# Mutating a nanobody against a CENP-V/GFA domain protein

The starting design was a 124-residue nanobody, modelled with all three CDR loops against its target, a CENP-V/GFA domain-containing protein from Euphyllophyta.

Target sequence: MESELVLHNGGCHCKKVRWQVQAPTSVVAWKCNCSNCSMRGTIHFVVPRQRFELLGDSEEFITTYTFGTHTAKHTFCKVCGITYTQRSNPDGIAVTLACLDPGTLSHVEIRNFDGKNWE

Starting nanobody: QVQLVESGGGLVQAGDSLRLACAASGITSRVTAIGWFRQAPGKEREYIARIGIGIGTAYYADSVKGRYTISRDNAKNTAYLQMNSLKPEDTANYYCAALESVGTSRSADKYDYWGQGTQVTVSS

Structure prediction before any mutation:
Amino acid sequence: MESELVLHNGGCHCKKVRWQVQAPTSVVAWKCNCSNCSMRGTIHFVVPRQRFELLGDSEEFITTYTFGTHTAKHTFCKVCGITYTQRSNPDGIAVTLACLDPGTLSHVEIRNFDGKNWE
Amino acid sequence: QVQLVESGGGLVQAGDSLRLACAASGITSRVTAIGWFRQAPGKEREYIARIGIGIGTAYYADSVKGRYTISRDNAKNTAYLQMNSLKPEDTANYYCAALESVGTSRSADKYDYWGQGTQVTVSS
Repeated sequence: MESELVLHNGGCHCKKVRWQVQAPTSVVAWKCNCSNCSMRGTIHFVVPRQRFELLGDSEEFITTYTFGTHTAKHTFCKVCGITYTQRSNPDGIAVTLACLDPGTLSHVEIRNFDGKNWE
Repeated sequence: QVQLVESGGGLVQAGDSLRLACAASGITSRVTAIGWFRQAPGKEREYIARIGIGIGTAYYADSVKGRYTISRDNAKNTAYLQMNSLKPEDTANYYCAALESVGTSRSADKYDYWGQGTQVTVSS
């Protein structure tokens, strides 16, 4: 049986950026060791683009940072600084685990990702 | 290659309804939404509505809110625009478009793929 997808809500701290994501209630999340991710302290899981939607006027409050190979678009709220990342290889959205509203995840397995060899 | 083909246009009278269809082929995992735009002669292309392919959240331009409904049929890769209470001002060439960026863009220049359009004419 395919894992059932549940709708998770989330967003930035000031709530100017809100989004929804379809994902299982049990996810594998990644702790990337690249210089940007280490400084941000982010742990994320990846979903296909089609399972992620920005809500309302969120786009007005998003700014984007890229570096290195410019294959990841680190997006964050320009007011409060809280982030998610749009990836281009593989395509998808890295959802910041800590930005999920409580109540829809039941289990998280955290693994390390060697991102600094991609810089 | 993403291809979009509109259908369902025609000549109707004010107050009538029409349902437009946007048949999509070659849709990749990068496409996040299907939108509808319209262009009347001598005017710029106007945003009408969009629907997300995954979660399916719909957004509408204020000019059509309450009269138009966007929907999709996942099995057929087809988006629909139900247009009710049509007015002569709704006369235009209607285009569907596909969006690869994550967002709710209302700007035509953000859309990556376009159909050739279907004409809707509303007479008094």

Numbering runs sequentially along each chain and follows no antibody scheme. CDR1 lay against target Arg49, Gln50 and Asp91. CDR2 covered the strands around target Gln20 and Glu53, while CDR3 reached target Phe52, Leu54, Ile93 and the helical Glu59.

All structures and outcomes here were predicted by computer, with nothing measured in a lab. Each mutant was compared with the baseline, the best design up to that point.

## V31L/G56N

Binder Val31 in CDR1 hydrogen-bonded through its backbone to target Gln50, and Gly56 in CDR2 grazed target Glu53. The mutant ranked about level with the baseline and was not kept. Leu31 and Asn56 repeated those contacts, suggesting that neither larger side chain added much.

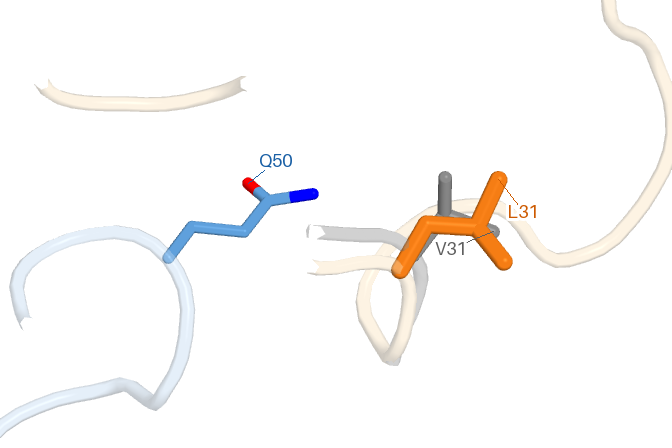
V31L beside target Gln50, with the old side chain gray, the new one orange and the target blue. Each close-up shows one of several predicted models, with close polar atoms joined by dashes; the text follows the consensus of the predictions, so the two can differ.

## R30I/I55E

Arg30 in CDR1 formed a salt bridge with target Asp91, while Ile55 in CDR2 rested on target Leu7, Gln20 to Gln22 and Arg51 to Glu53. This pair ranked worse, and its position on the target was uncertain. Losing the bridge or putting an acid near target Glu53 could each have been responsible.

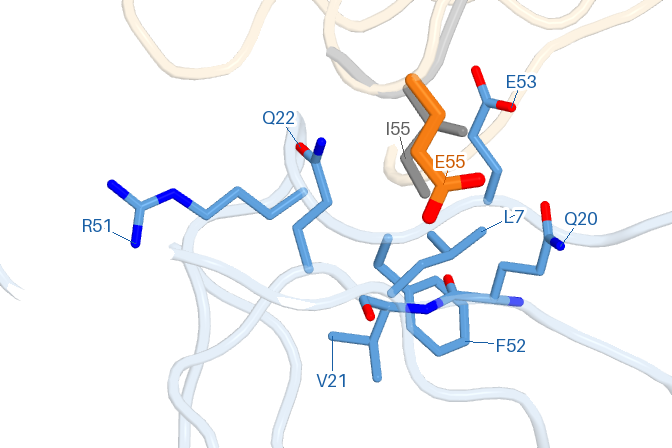
I55E laid onto the earlier pose, among target Leu7, Gln20, Gln22 and Glu53.

## T28I

Thr28 in CDR1 made a backbone hydrogen bond to target Gln50. Isoleucine left the ranking essentially unchanged and was not adopted. The bond survived, as expected of a main-chain contact.

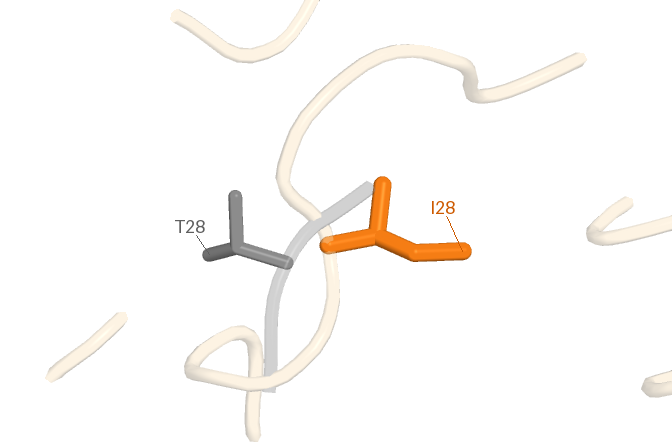
T28I, with no target residue close enough to be drawn.

## I55V/G56D

Binder Ile55 lay across the target's strands, and its neighbour Gly56 skimmed target Glu53. The mutant ranked below the baseline, with no reliable placement. Valine may have covered too little surface, or aspartate may have been repelled by Glu53.

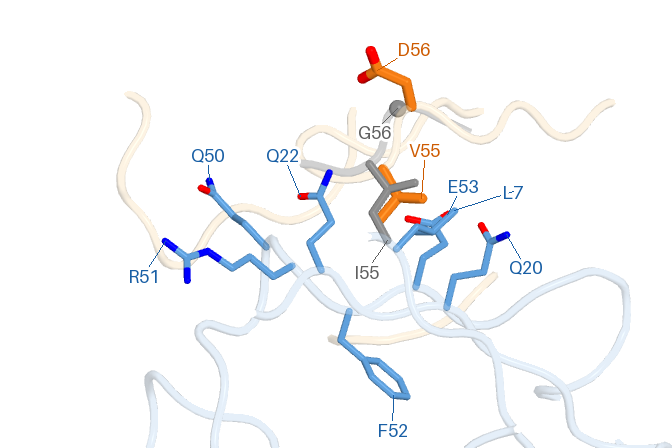
I55V/G56D near target Leu7, Gln20, Gln22 and Glu53.

## S29Q

Ser29 in CDR1 had only slight contact with target Arg49 and Gln50. The ranking held steady, and serine stayed. Gln29 remained just as peripheral, apparently finding no partner for its amide.

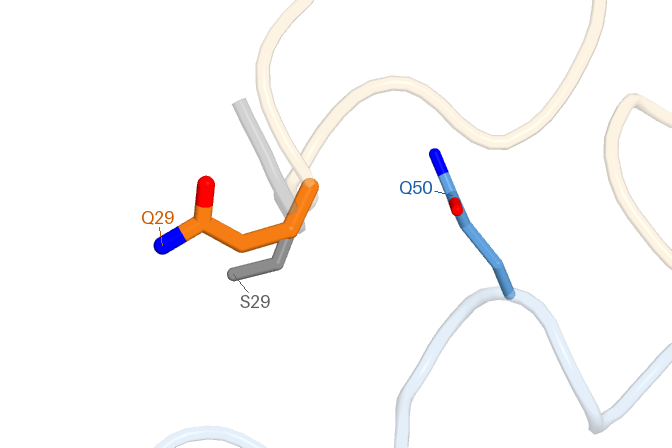
S29Q beside target Gln50.

## L99R

Leu99 in CDR3 had no consistent contact with the target. With arginine there, the design ranked better and became the baseline. Arg99 formed a salt bridge with target Glu59, as did binder Lys110, although binder Arg106 lost its bridge to target Asp57. A long, positive side chain probably helped by reaching an acid that leucine could not use.

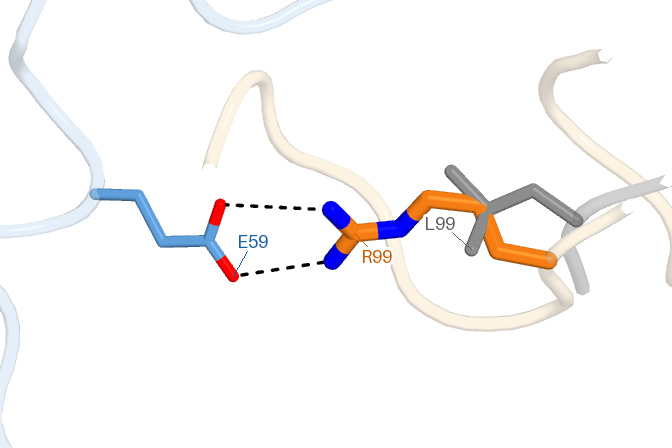
L99R with target Glu59.

## E100L/S101E

In CDR3, Glu100 bonded through its backbone to target Arg49, and Ser101 brushed target Arg49 and Gln86. The double mutant ranked better and was carried forward. Leu100 kept the backbone bond, Glu101 lay loosely near target Arg49, Lys73 and Gln86, and binder Ser29 and Val102 gained backbone bonds to target Gln50 and Gln86, respectively. The acid may have been better placed between basic residues, but neither mutation was tested alone.

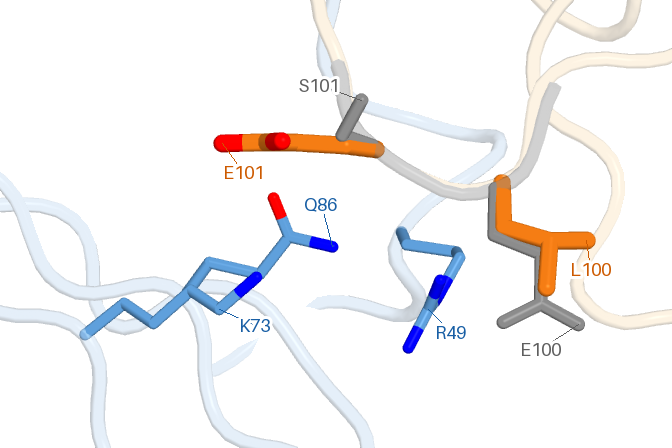
E100L/S101E near target Arg49, Lys73 and Gln86.

## G52S/G54R/E101Y/V102P

Binder Gly52 lightly met target Glu53, and Gly54 skirted target Gln22 and Gln50. In CDR3, Glu101 lay near target Lys73, while Val102 nestled against target Phe52, Leu54, Tyr84 and Ile93. Together the mutations ranked far worse. No dependable pose emerged, so the cause remained open among a crowded CDR2, a lost charge and a stiffened CDR3.

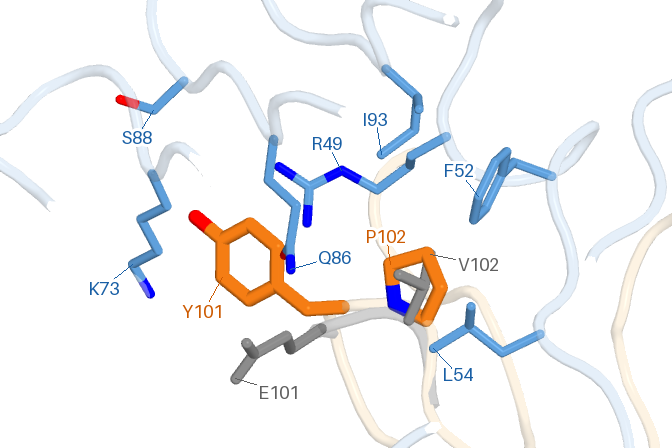
V102P and E101Y near target Arg49, Phe52, Leu54, Lys73 and Ile93.

## G103E

Gly103 in CDR3 made glancing contact with target Leu54 and Glu59. This single mutation ranked far worse. Both Glu103 and binder Glu101 formed salt bridges with target Arg87, but binder Arg30 lost its contacts with target Arg49 and Ser88. Adding bulk and negative charge near Glu59 probably shifted the fit, at a cost the new bridges did not repay.

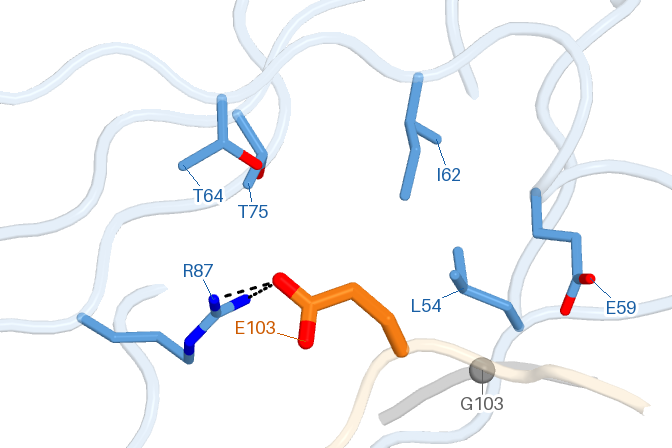
G103E among target Leu54, Glu59 and Arg87.

## T32S/G52L

Thr32 in CDR1 leaned on target Arg49, and Gly52 in CDR2 sat at the edge of target Glu53. The result ranked far below the baseline. Ser32 still met Arg49 and Leu52 pressed against Glu53, but binder Ser29 and Arg30 lost contacts with target Gln50 and Arg49. Leucine may have wedged the loops out of position, though the serine could also have contributed.

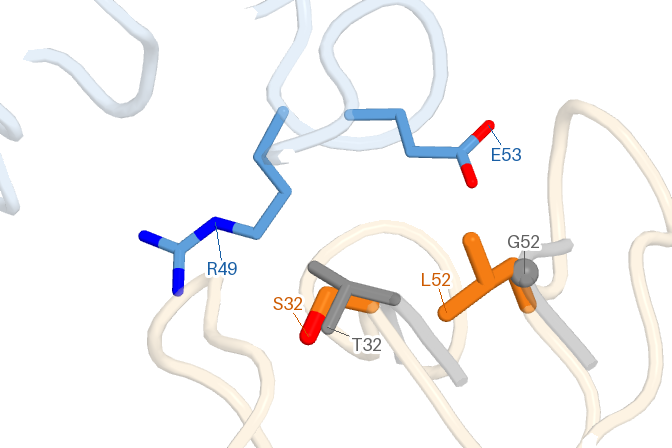
T32S/G52L with target Arg49 and Glu53.

## R30T/G52V

Binder Arg30 engaged target Arg49, Ser88 and Asp91, whereas Gly52 hardly met target Glu53. The mutant ranked worse. Thr30 kept only the backbone bond to Arg49. Val52 contacted Glu53, and binder Arg50 lost its salt bridge to that residue. Either missing bridge, to Asp91 or Glu53, could explain the drop.

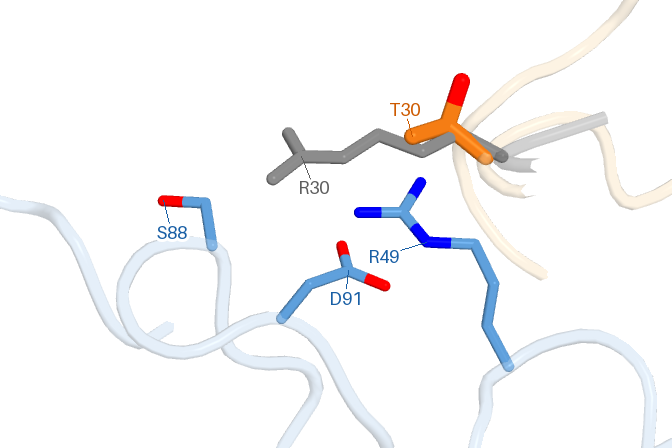
R30T with target Arg49, Ser88 and Asp91.

## I55T/G56Y

In this baseline, binder Ile55 covered target Leu7, Gln20, Gln22 and Glu53, and binder Gly56 made a backbone bond to Glu53. Replacing both ranked far worse. Thr55 hydrogen-bonded to Glu53 but left the rest of the patch, Tyr56 found no stable partner, and binder Thr57 lost its bonds to Glu53. A small polar residue probably substituted poorly for isoleucine, although tyrosine's bulk may have mattered too.

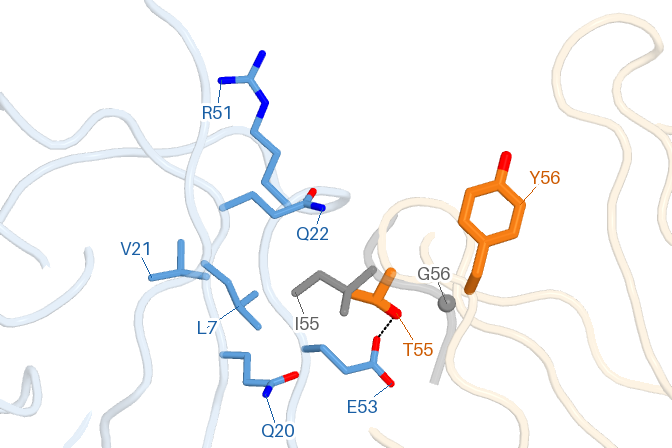
I55T/G56Y near target Leu7, Gln20, Gln22 and Glu53.

## S105D

Ser105 in CDR3 bonded through its backbone to target Glu59. Aspartate ranked about the same and was not retained. The bond persisted despite the neighbouring like charges, suggesting that the main chain mattered most here.

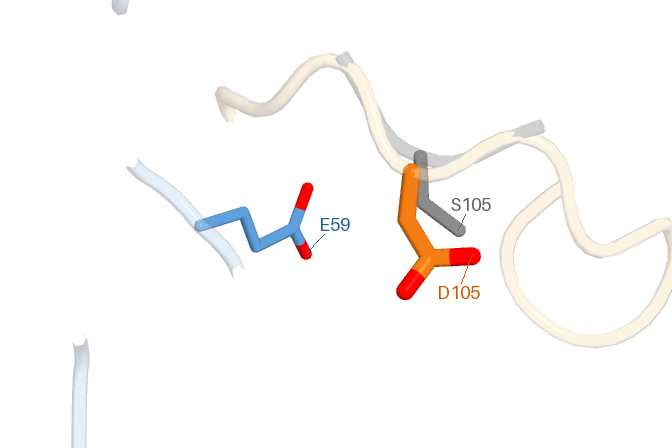
S105D beside target Glu59.

## T28I/S29R/G56A/V102P

Binder Thr28 and Ser29 made backbone bonds to target Gln50, and binder Gly56 made one to target Glu53. Val102 occupied the hydrophobic patch around target Phe52 and bonded to target Gln86. This combination ranked better, and all four mutations entered the baseline.

Ile28 and Arg29 kept the Gln50 bonds, and Arg29 added a salt bridge to target Asp91. Ala56 had no steady contact. Pro102 stayed against target Phe52 and Leu54 but, lacking a backbone NH, gave up the Gln86 bond. The new bridge was a plausible source of the gain, though it was never isolated. Proline's presence also suggested that it had not, by itself, undone the earlier mutant containing V102P.

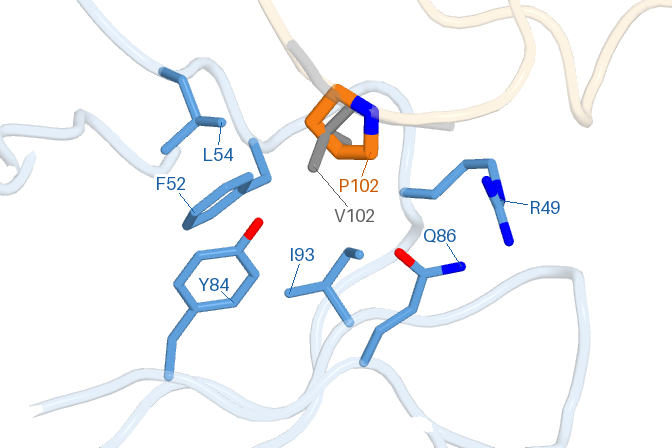
V102P against target Phe52 and Leu54, with Tyr84, Gln86 and Ile93 nearby.

## I28T/R29Y/R50A/T104N

Binder Ile28 bonded to target Gln50, while Arg29 and Arg50 formed salt bridges with target Asp91 and Glu53, respectively. Thr104 in CDR3 hydrogen-bonded to target Gly56 and Glu59. The mutant ranked far worse. Thr28 kept its bond, but both bridges vanished, Asn104 only grazed Glu59, and binder Ser105 lost its bond there. All three loops had lost polar contacts, so no single mutation could be blamed.

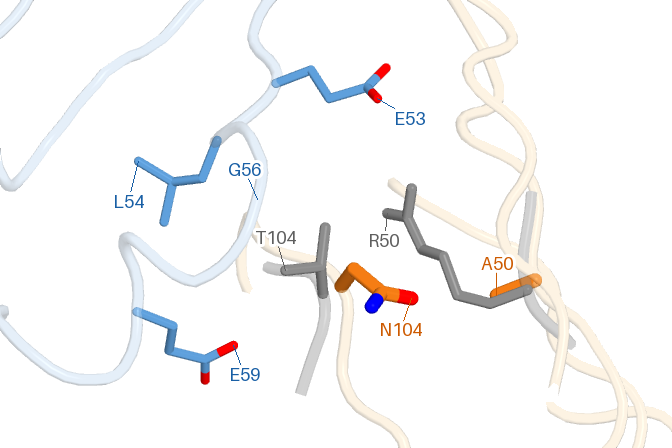
T104N and R50A near target Glu53, Leu54, Gly56 and Glu59.

## R30Q/I53Y/L100Q/P102M

Binder Arg30 contacted target Pro90 and Asp91, and Ile53 rested on target Gln50. Leu100 bonded to target Arg49, and Pro102 sat on target Phe52 and Leu54. The ranking was far worse with these four changed. Gln30 and Gln100 made backbone bonds to target Arg49 and Gln86, respectively, Tyr53 stayed on Gln50, and Met102 extended to target Arg49 and Ile93. However, the bridges from position 30 to Asp91 and from binder Glu101 to target Lys73 disappeared, perhaps outweighing the wider hydrophobic contact.

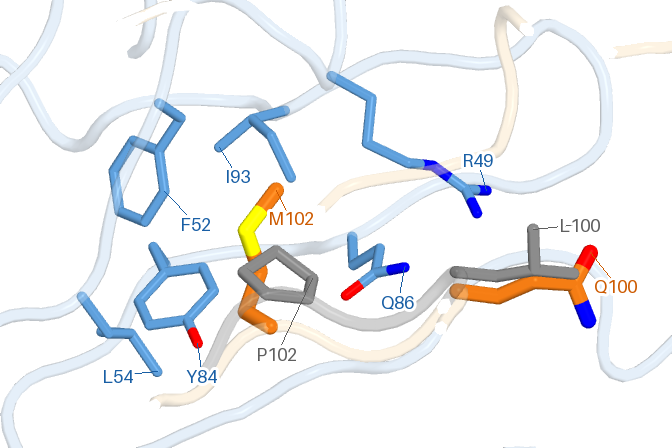
P102M and L100Q near target Arg49, Phe52, Leu54, Gln86 and Ile93.

## R30Y/R50S

Binder Arg30 paired with target Asp91, and binder Arg50 with target Glu53. This mutant ranked far worse and could not be placed with confidence. Neither replacement carries a positive charge, so losing the salt bridges was the likely cause.

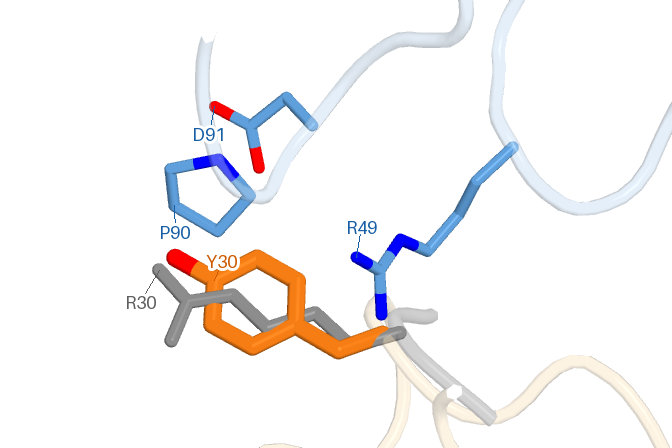
R30Y near target Arg49, Pro90 and Asp91.

## The best design and what the target favors

The best design carried T28I/S29R/G56A/L99R/E100L/S101E/V102P. It ranked far better than the start, and its predicted interface was moderately confident.

Final nanobody: QVQLVESGGGLVQAGDSLRLACAASGIIRRVTAIGWFRQAPGKEREYIARIGIGIATAYYADSVKGRYTISRDNAKNTAYLQMNSLKPEDTANYYCAARLEPGTSRSADKYDYWGQGTQVTVSS

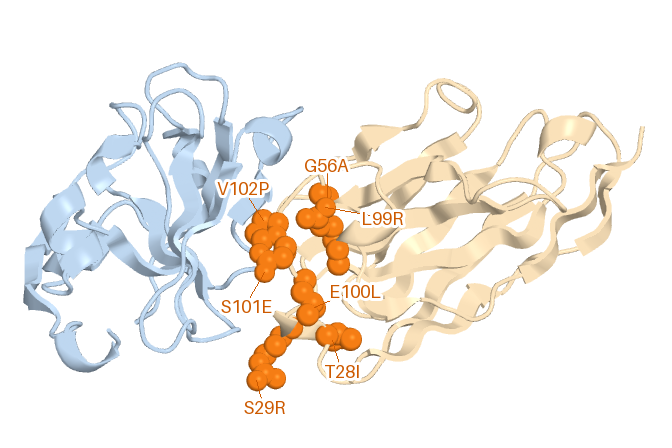
The final complex, with the target pale blue, the binder pale orange and the side chains that differ from the start as orange spheres.

The predictions favor arginines facing the target's acids: binder positions 29 and 30 at Asp91, 50 at Glu53 and 99 at Glu59. Only Arg99 was supported by a single mutation, but every mutant that replaced Arg30 or Arg50 ranked worse. Binder Glu101 supplied the reverse pairing, with target Lys73.

They also favor isoleucine at binder position 55, over target Leu7 and Gln20 to Gln22, and a compact nonpolar residue such as valine or proline at 102, against target Phe52 and Leu54. Backbone bonds to target Arg49, Gln50 and Glu59 completed the interface, and binder positions 28, 31, 100 and 105 tolerated other side chains.

The changes to avoid are glutamate in place of binder Gly103 and, less certainly because they were tested only in combinations, removing those arginines, enlarging Gly52, or making Ile55 smaller or polar. A new contact was no guarantee of a better ranking when established ones were lost.